Side-chain changes in a nanobody against a HigA antidote protein

The target was a bacterial addiction module antidote protein of the HigA family.

Target sequence: MIPENRLPTSPGEILLEEFLKPLGITQTMLATHLSIPVRRVNDIVKGKRAVSLETAQLLAGAFRTTPQFWMNAQTAHDLATHRIEVEVEPLVKVA

Starting nanobody, numbered sequentially along the chain: QVQLQESGGGLVQPGGSLRLSCAASGRTSGTIGSSWFRQAPGKEREFVAVAIGPRSTTFYADSVQGRFTVSRDDAKNTVYLQMNSLKPEDTAVYYCAILIPRSPYSWSVYWGQGTQVTVSA

A model of the two together, with the target as the first chain:
Amino acid sequence: MIPENRLPTSPGEILLEEFLKPLGITQTMLATHLSIPVRRVNDIVKGKRAVSLETAQLLAGAFRTTPQFWMNAQTAHDLATHRIEVEVEPLVKVA
Amino acid sequence: QVQLQESGGGLVQPGGSLRLSCAASGRTSGTIGSSWFRQAPGKEREFVAVAIGPRSTTFYADSVQGRFTVSRDDAKNTVYLQMNSLKPEDTAVYYCAILIPRSPYSWSVYWGQGTQVTVSA
Repeated sequence: MIPENRLPTSPGEILLEEFLKPLGITQTMLATHLSIPVRRVNDIVKGKRAVSLETAQLLAGAFRTTPQFWMNAQTAHDLATHRIEVEVEPLVKVA
Repeated sequence: QVQLQESGGGLVQPGGSLRLSCAASGRTSGTIGSSWFRQAPGKEREFVAVAIGPRSTTFYADSVQGRFTVSRDDAKNTVYLQMNSLKPEDTAVYYCAILIPRSPYSWSVYWGQGTQVTVSA
């Protein structure tokens, strides 16, 4: 699931490209449906705001996904974009 | 495989009404949303209306707000577009689209073939 040399699709990009655009839903329509500020939706779409547990549950309700779908997408994106610079040796050797 | 068939188009006078239907066949369980789009000759396809989620929250393009109503009959796997107070600018081919999950990590959009609506001045 997680590419190491290509950025995984952010949850905001998934939301925009796979859900909003195919159905013709604007960010304002979604924000109204979820009863959240449109700026929160826009910031998520632009990648300026992470999908929180609350937002993942709202999106899951709206789009009949699991909340886990959105959280997994957020986690995969975060792991690809915020890699630590330190390499850590295993505590035990693996044969 | 999912197939969509629109029906209910035709020729109508300005001020008249039409009801479009979009019947879905195949594996349609879990449909997330159902949308109507339209395309007039020489123009880009444009959004008309959508029904989202199990409670069918609806949204409309500004140009049709108050005149068109989208609804769903889940037992018949059919989405409807009731078009009232029709105007010549509503003349277009009308398409339905549905979004369906295929797995926890993928989903598909399916489109109908379109039905012509003509509002003669």

All structures and binding changes described here were predicted by computation, not observed in experiments.

The first round put tyrosine in place of the binder's Ile52, a CDR2 residue that rested on target Ile25. In the model, this made the binder far less sticky than the template, meaning the best design so far, here the starting one. No reliable pose emerged, but the site may lack room for a ring tipped with a hydroxyl.

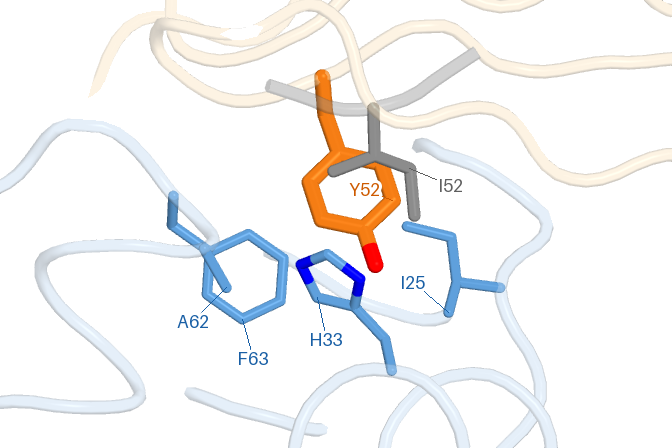
Tyrosine (orange) in place of Ile52 (gray), with target Ile25, His33, Ala62 and Phe63 (blue). Throughout, dashed lines are the polar contacts of just the one model drawn; the text follows the consensus of the predictions, so the two can differ.

Next came leucine in place of Thr57, which lay against target His33 from CDR2 and hydrogen-bonded to it. Computationally, this binder compared very unfavorably with the template. Its placement was uncertain, although leucine's lack of a hydroxyl for that bond offered a likely reason.

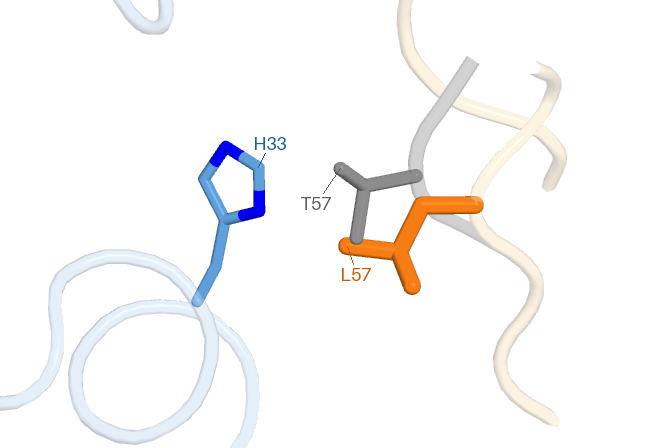
Leucine in place of Thr57, with target His33.

In CDR3, tyrosine was tried in place of Leu99, which touched target Phe19 and Leu23. The variant was predicted to fall far short of the template. It had no dependable pose; a larger, partly polar side chain may suit this greasy patch poorly.

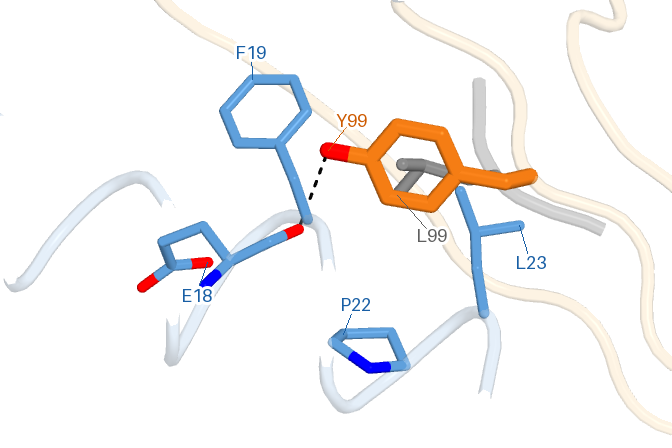
Tyrosine in place of Leu99, with target Glu18, Phe19, Pro22 and Leu23.

Round four put phenylalanine in place of Trp107, a CDR3 residue spanning target Ile14, Glu18, Phe19 and Phe69. The computed interface was worse than the template's. The geometry remained unresolved, but one possible cost was the loss of a side-chain hydrogen-bond donor near Glu18.

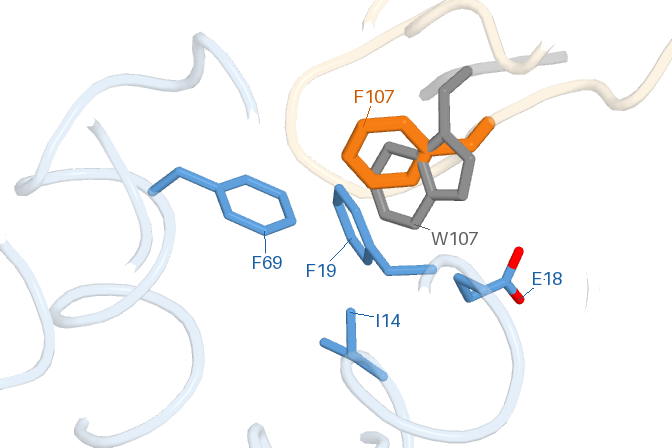
Phenylalanine in place of Trp107, with target Ile14, Glu18, Phe19 and Phe69.

A variant was then built with phenylalanine in place of Ile52, the neighbor of target Ile25. It was the stronger binder by prediction and became the template. The ring kept Ile25 and added target His33 and Phe63, apparently filling a hollow that had not tolerated tyrosine's extra hydroxyl. Elsewhere, binder Tyr105 met target Phe69, and binder Trp107 traded target Ile14 and Glu18 for Thr65.

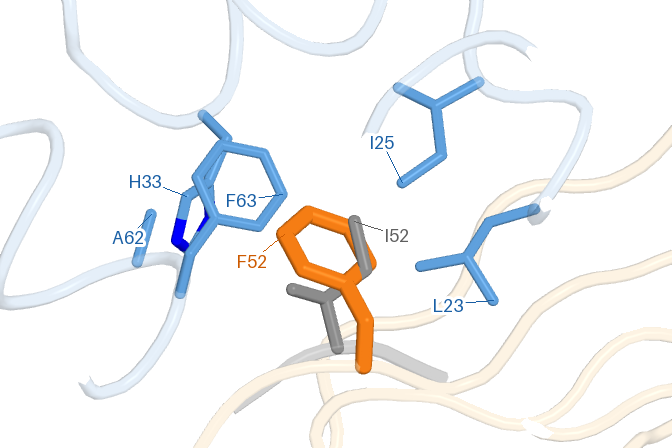
Phenylalanine in place of Ile52, with target Leu23, Ile25, His33, Ala62 and Phe63.

Leucine next stood in place of Phe59, whose ring in CDR2 covered target Met29, Thr32 and His33. The modelled binder became much less sticky and could not be placed with confidence. A branched side chain may cover this helical surface less well than a flat ring.

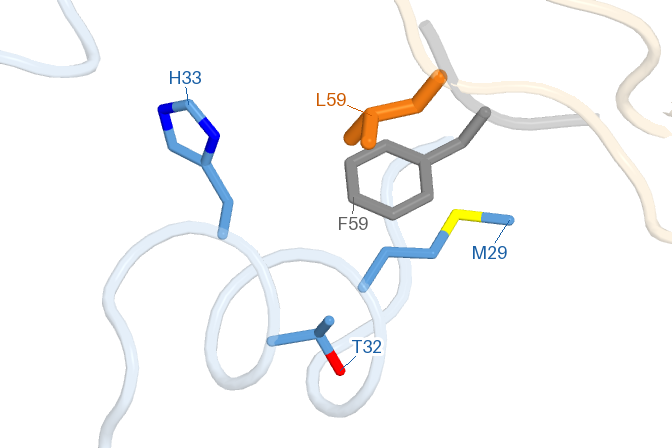
Leucine in place of Phe59, with target Met29, Thr32 and His33.

Round seven put leucine in place of Pro54, a CDR2 residue leaning on target Arg64. Computed binding compared unfavorably with the template's. Leucine still touched Arg64, so the contacts did not explain the decline; proline's rigidity may have helped shape the loop.

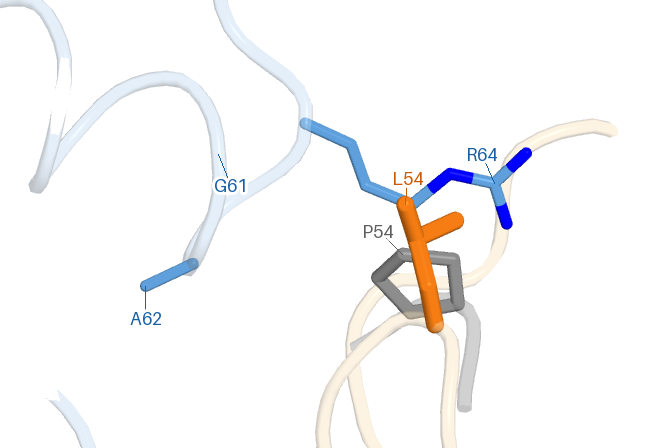
Leucine in place of Pro54, with target Gly61, Ala62 and Arg64.

Tryptophan followed in place of Phe52, which sat among target Ile25, His33 and Phe63. This binder was expected to underperform the template by a wide margin. No trustworthy pose was found, but together with tyrosine the result suggested a size limit near that of phenylalanine.

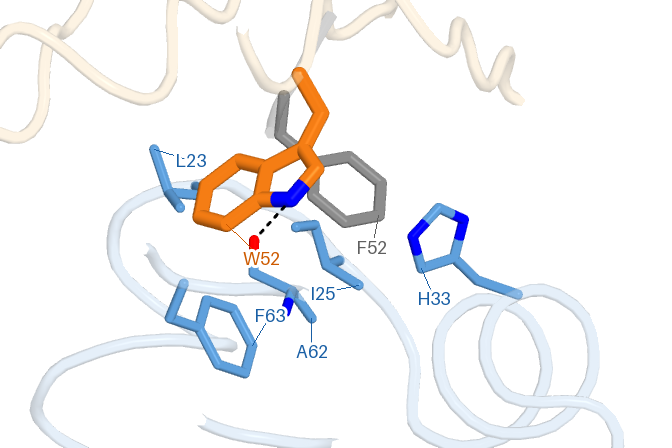
Tryptophan in place of Phe52, with target Leu23, Ile25, His33, Ala62 and Phe63.

Valine was then tried in place of Phe52, facing the same three target residues. The predicted interface was poorer than the template's. Valine reached Ile25 and Phe63 but not His33, and probably left the hollow partly empty.

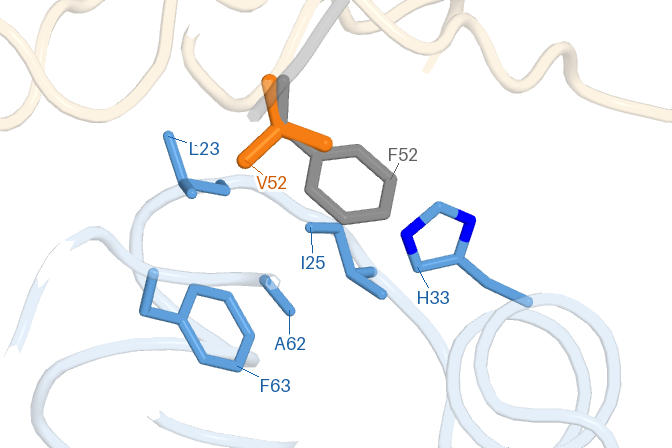
Valine in place of Phe52, with target Leu23, Ile25, His33, Ala62 and Phe63.

The tenth variant carried glutamine in place of Gly30, a CDR1 residue without a lasting target contact. Its predicted binding was neither clearly stronger nor weaker, and the template stayed. Glutamine lay against target Arg64, a contact that seemed to bring little net benefit.

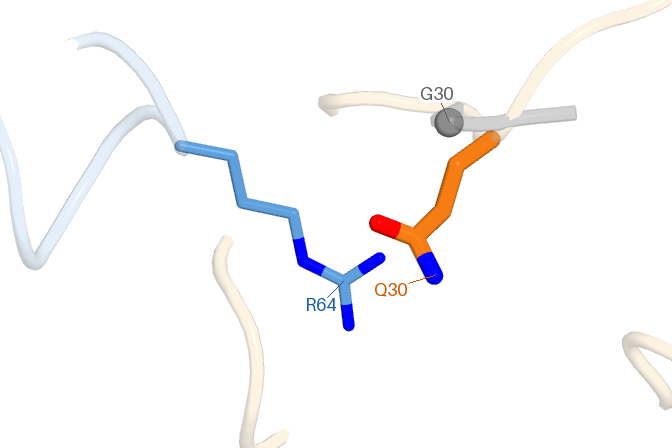
Glutamine in place of Gly30, with target Arg64.

Glutamine was also tried in place of Trp107, which by then touched target Phe19, Thr65 and Phe69. The change made the modelled binder stickier and was carried forward. Gln107 nestled against target Glu18 and Phe19 and hydrogen-bonded to Glu18. Binder Ile32 gained contact with Phe19, while binder Tyr105 left Phe69. A polar partner for the glutamate apparently mattered more here than aromatic bulk.

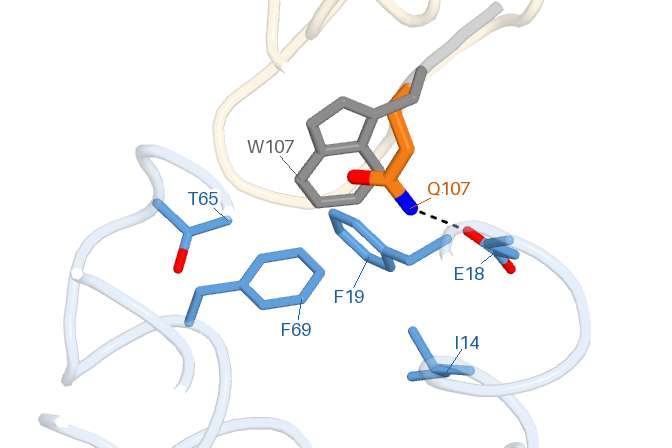
Glutamine in place of Trp107, with target Ile14, Glu18, Phe19, Thr65 and Phe69.

Round twelve put isoleucine back in place of Phe52, which in the new template contacted target Ile25, His33, Ala62 and Phe63. Computationally, the reversion bound less favorably. Only the Ile25 and Phe63 contacts survived, suggesting that the ring's wider reach still counted.

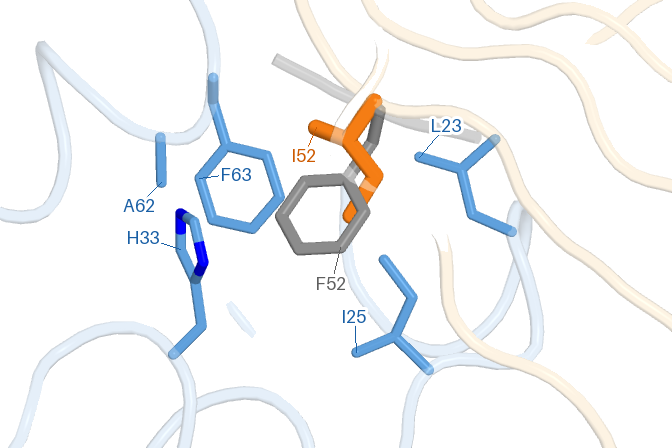
Isoleucine in place of Phe52, with target Leu23, Ile25, His33, Ala62 and Phe63.

Leucine then went in place of Phe52, among the same four target residues. This binder was predicted to trail the template. Leucine touched only Ile25, and the hydrogen bonds from binder Thr57 to target His33 and from binder Gln107 to target Glu18 disappeared. A poorer fit here may have unsettled other parts of the interface.

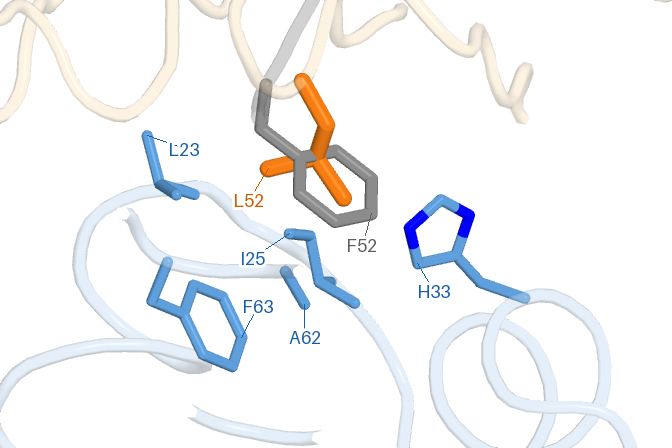
Leucine in place of Phe52, with target Leu23, Ile25, His33, Ala62 and Phe63.

Two changes came together in round fourteen: serine in place of Thr57, the hydrogen-bond partner of target His33, and arginine in place of Pro101, a CDR3 residue with no consistent target contact. The computed interface was better than the template's, and both were kept.

Serine preserved the bond and contact with His33. Arginine lay along target Arg64 and Thr65 and hydrogen-bonded to the Arg64 backbone, a plausible gain despite their like charges. Binder Phe52 added target Leu30, binder Phe59 exchanged His33 for target Thr32, and binder Pro54 left Arg64. Neither change was tested alone, so the credit could not be divided.

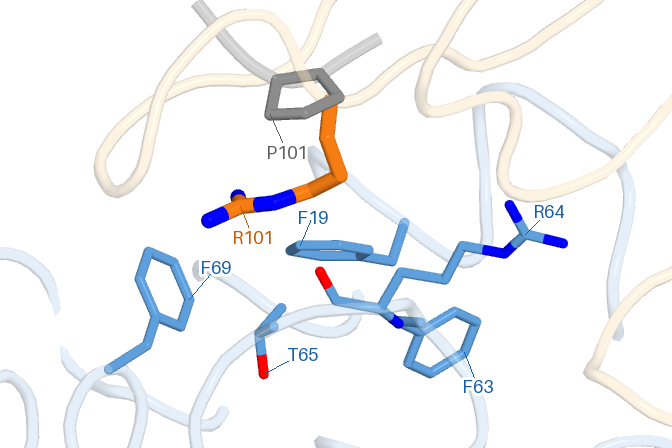
Arginine in place of Pro101, with target Phe19, Phe63, Arg64, Thr65 and Phe69.

In CDR1, glycine was put in place of Thr31, whose backbone hydrogen-bonded to target Arg64. The modelled binder was about as sticky as before, and the change was not adopted. The bond persisted, presumably because it needed no side chain.

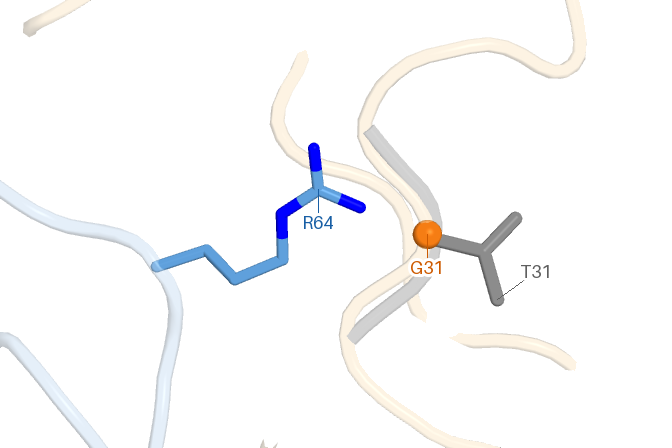
Glycine in place of Thr31, with target Arg64.

The next round combined glycine in place of Ser35 with methionine in place of Gln107. Ser35, in CDR1, had touched target Leu23 and hydrogen-bonded to its backbone; Gln107 had bonded to target Glu18 and touched Phe19. Computed binding was far less favorable than the template's, with no credible pose. Neither new residue could supply the old side-chain hydrogen bond, but either change might have caused most of the loss.

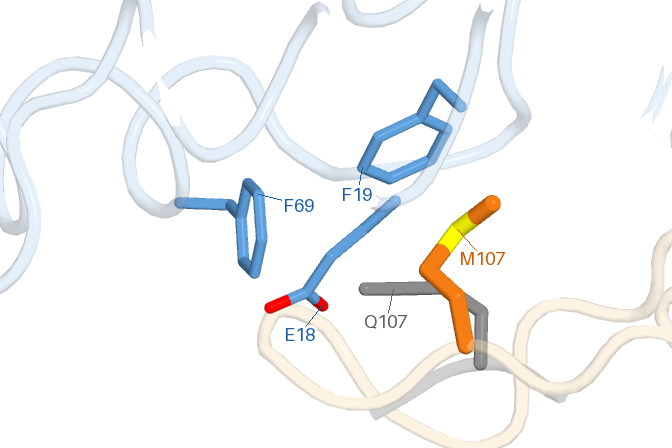
Methionine in place of Gln107, laid onto the earlier design's pose, with target Glu18, Phe19 and Phe69.

Lysine was then tried in place of Leu99, which rested on target Phe19 and Leu23. The binder was predicted to lag far behind the template. Its position was unresolved, but burying a charge there would probably be costly. As with tyrosine, the patch seemed to prefer a compact, nonpolar partner.

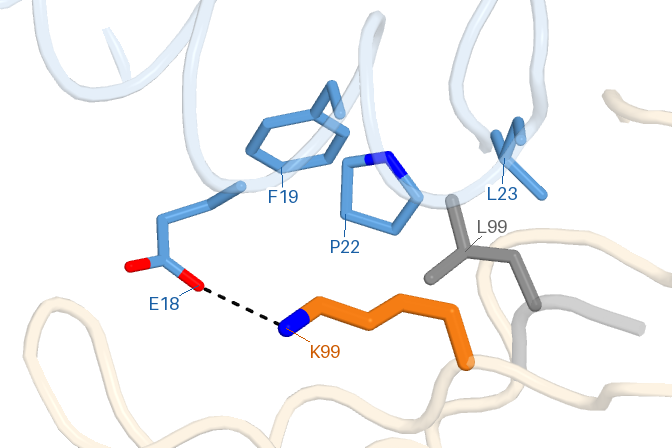
Lysine in place of Leu99, with target Glu18, Phe19, Pro22 and Leu23.

Round eighteen paired alanine in place of Phe52 with tyrosine in place of Phe59. The first ring had contacted target Ile25, Leu30, His33 and Phe63, and the second Met29 and Thr32. The predicted interface was far worse than the template's.

Alanine only grazed target Leu23, while tyrosine touched Met29 and His33 and hydrogen-bonded to the latter. Binder Ser57 no longer lay against His33, and binder Pro54 regained target Arg64 as binder Arg101 ceased to rest on it. The emptied hollow was a likely cause, given the earlier results at position 52, though the two effects were not separated.

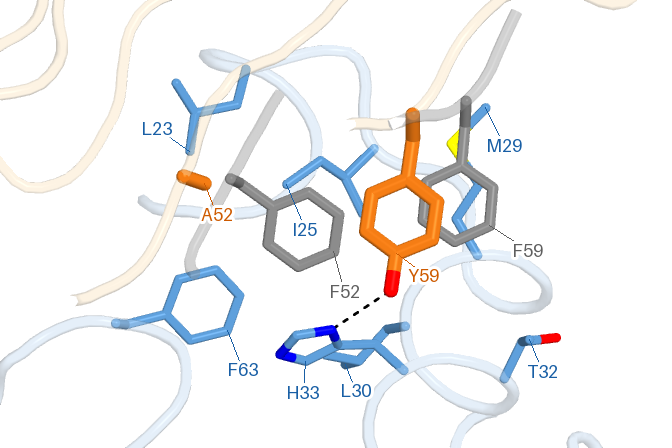
Alanine in place of Phe52 and tyrosine in place of Phe59, with target Leu23, Ile25, Met29, Leu30, Thr32, His33 and Phe63.

Another variant carried phenylalanine in place of Ser34, a CDR1 residue that merely brushed target Leu23. By prediction it was neither appreciably stronger nor weaker, and the template stood. The ring also scarcely reached Leu23, suggesting that this side chain had little part in recognition.

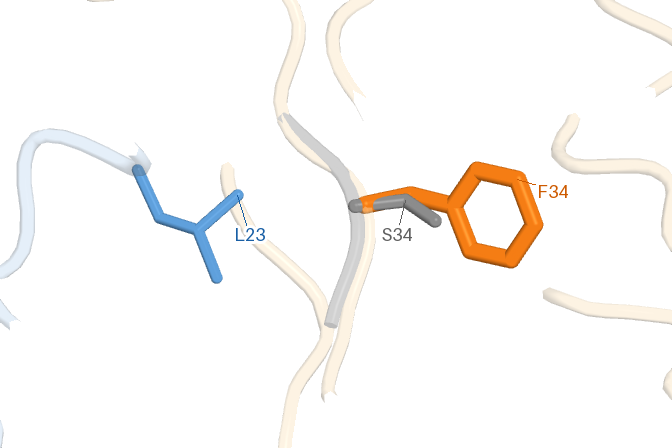
Phenylalanine in place of Ser34, with target Leu23.

The best design was therefore that of round fourteen, carrying Phe52, Ser57, Arg101 and Gln107. It was predicted to bind far better than the starting nanobody, with a confidently modelled interface.

Final sequence: QVQLQESGGGLVQPGGSLRLSCAASGRTSGTIGSSWFRQAPGKEREFVAVAFGPRSSTFYADSVQGRFTVSRDDAKNTVYLQMNSLKPEDTAVYYCAILIRRSPYSQSVYWGQGTQVTVSA

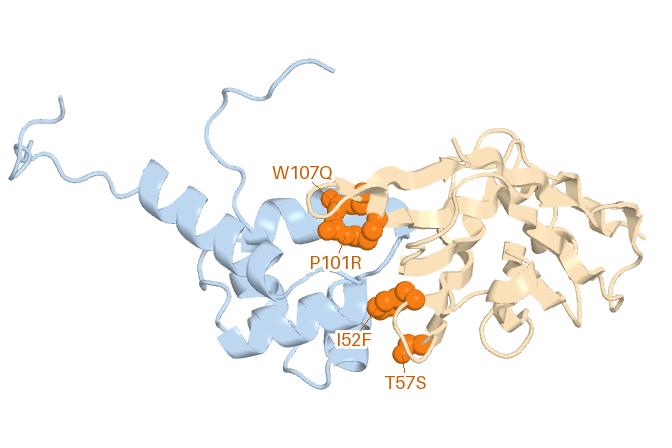
The final complex, with the target pale blue, the binder pale orange and the side chains that differ from the start as orange spheres.

The predictions favored a closely fitted hydrophobic core. On the binder, this meant phenylalanine at 52 among target Ile25, Leu30, His33 and Phe63, phenylalanine at 59 over target Met29 and Thr32, and leucine at 99 against target Phe19 and Leu23. Binder Ile32, Phe37, Phe47, Val50 and Val109 added nonpolar contacts but were never varied.

Around that core, the predictions favored hydrogen-bonding side chains, most clearly glutamine at 107 for target Glu18. A small hydroxyl residue at 57 suited target His33. Serine at 35 and arginine at 101 bonded to the target backbone at Leu23 and Arg64, respectively, though both positions were tested only in paired changes. Changes at 30, 31 and 34 made little predicted difference. The choices to avoid were aliphatic residues or larger rings at 52, leucine at 54, 57 or 59, tyrosine or lysine at 99, and side chains at 107 unable to donate a hydrogen bond.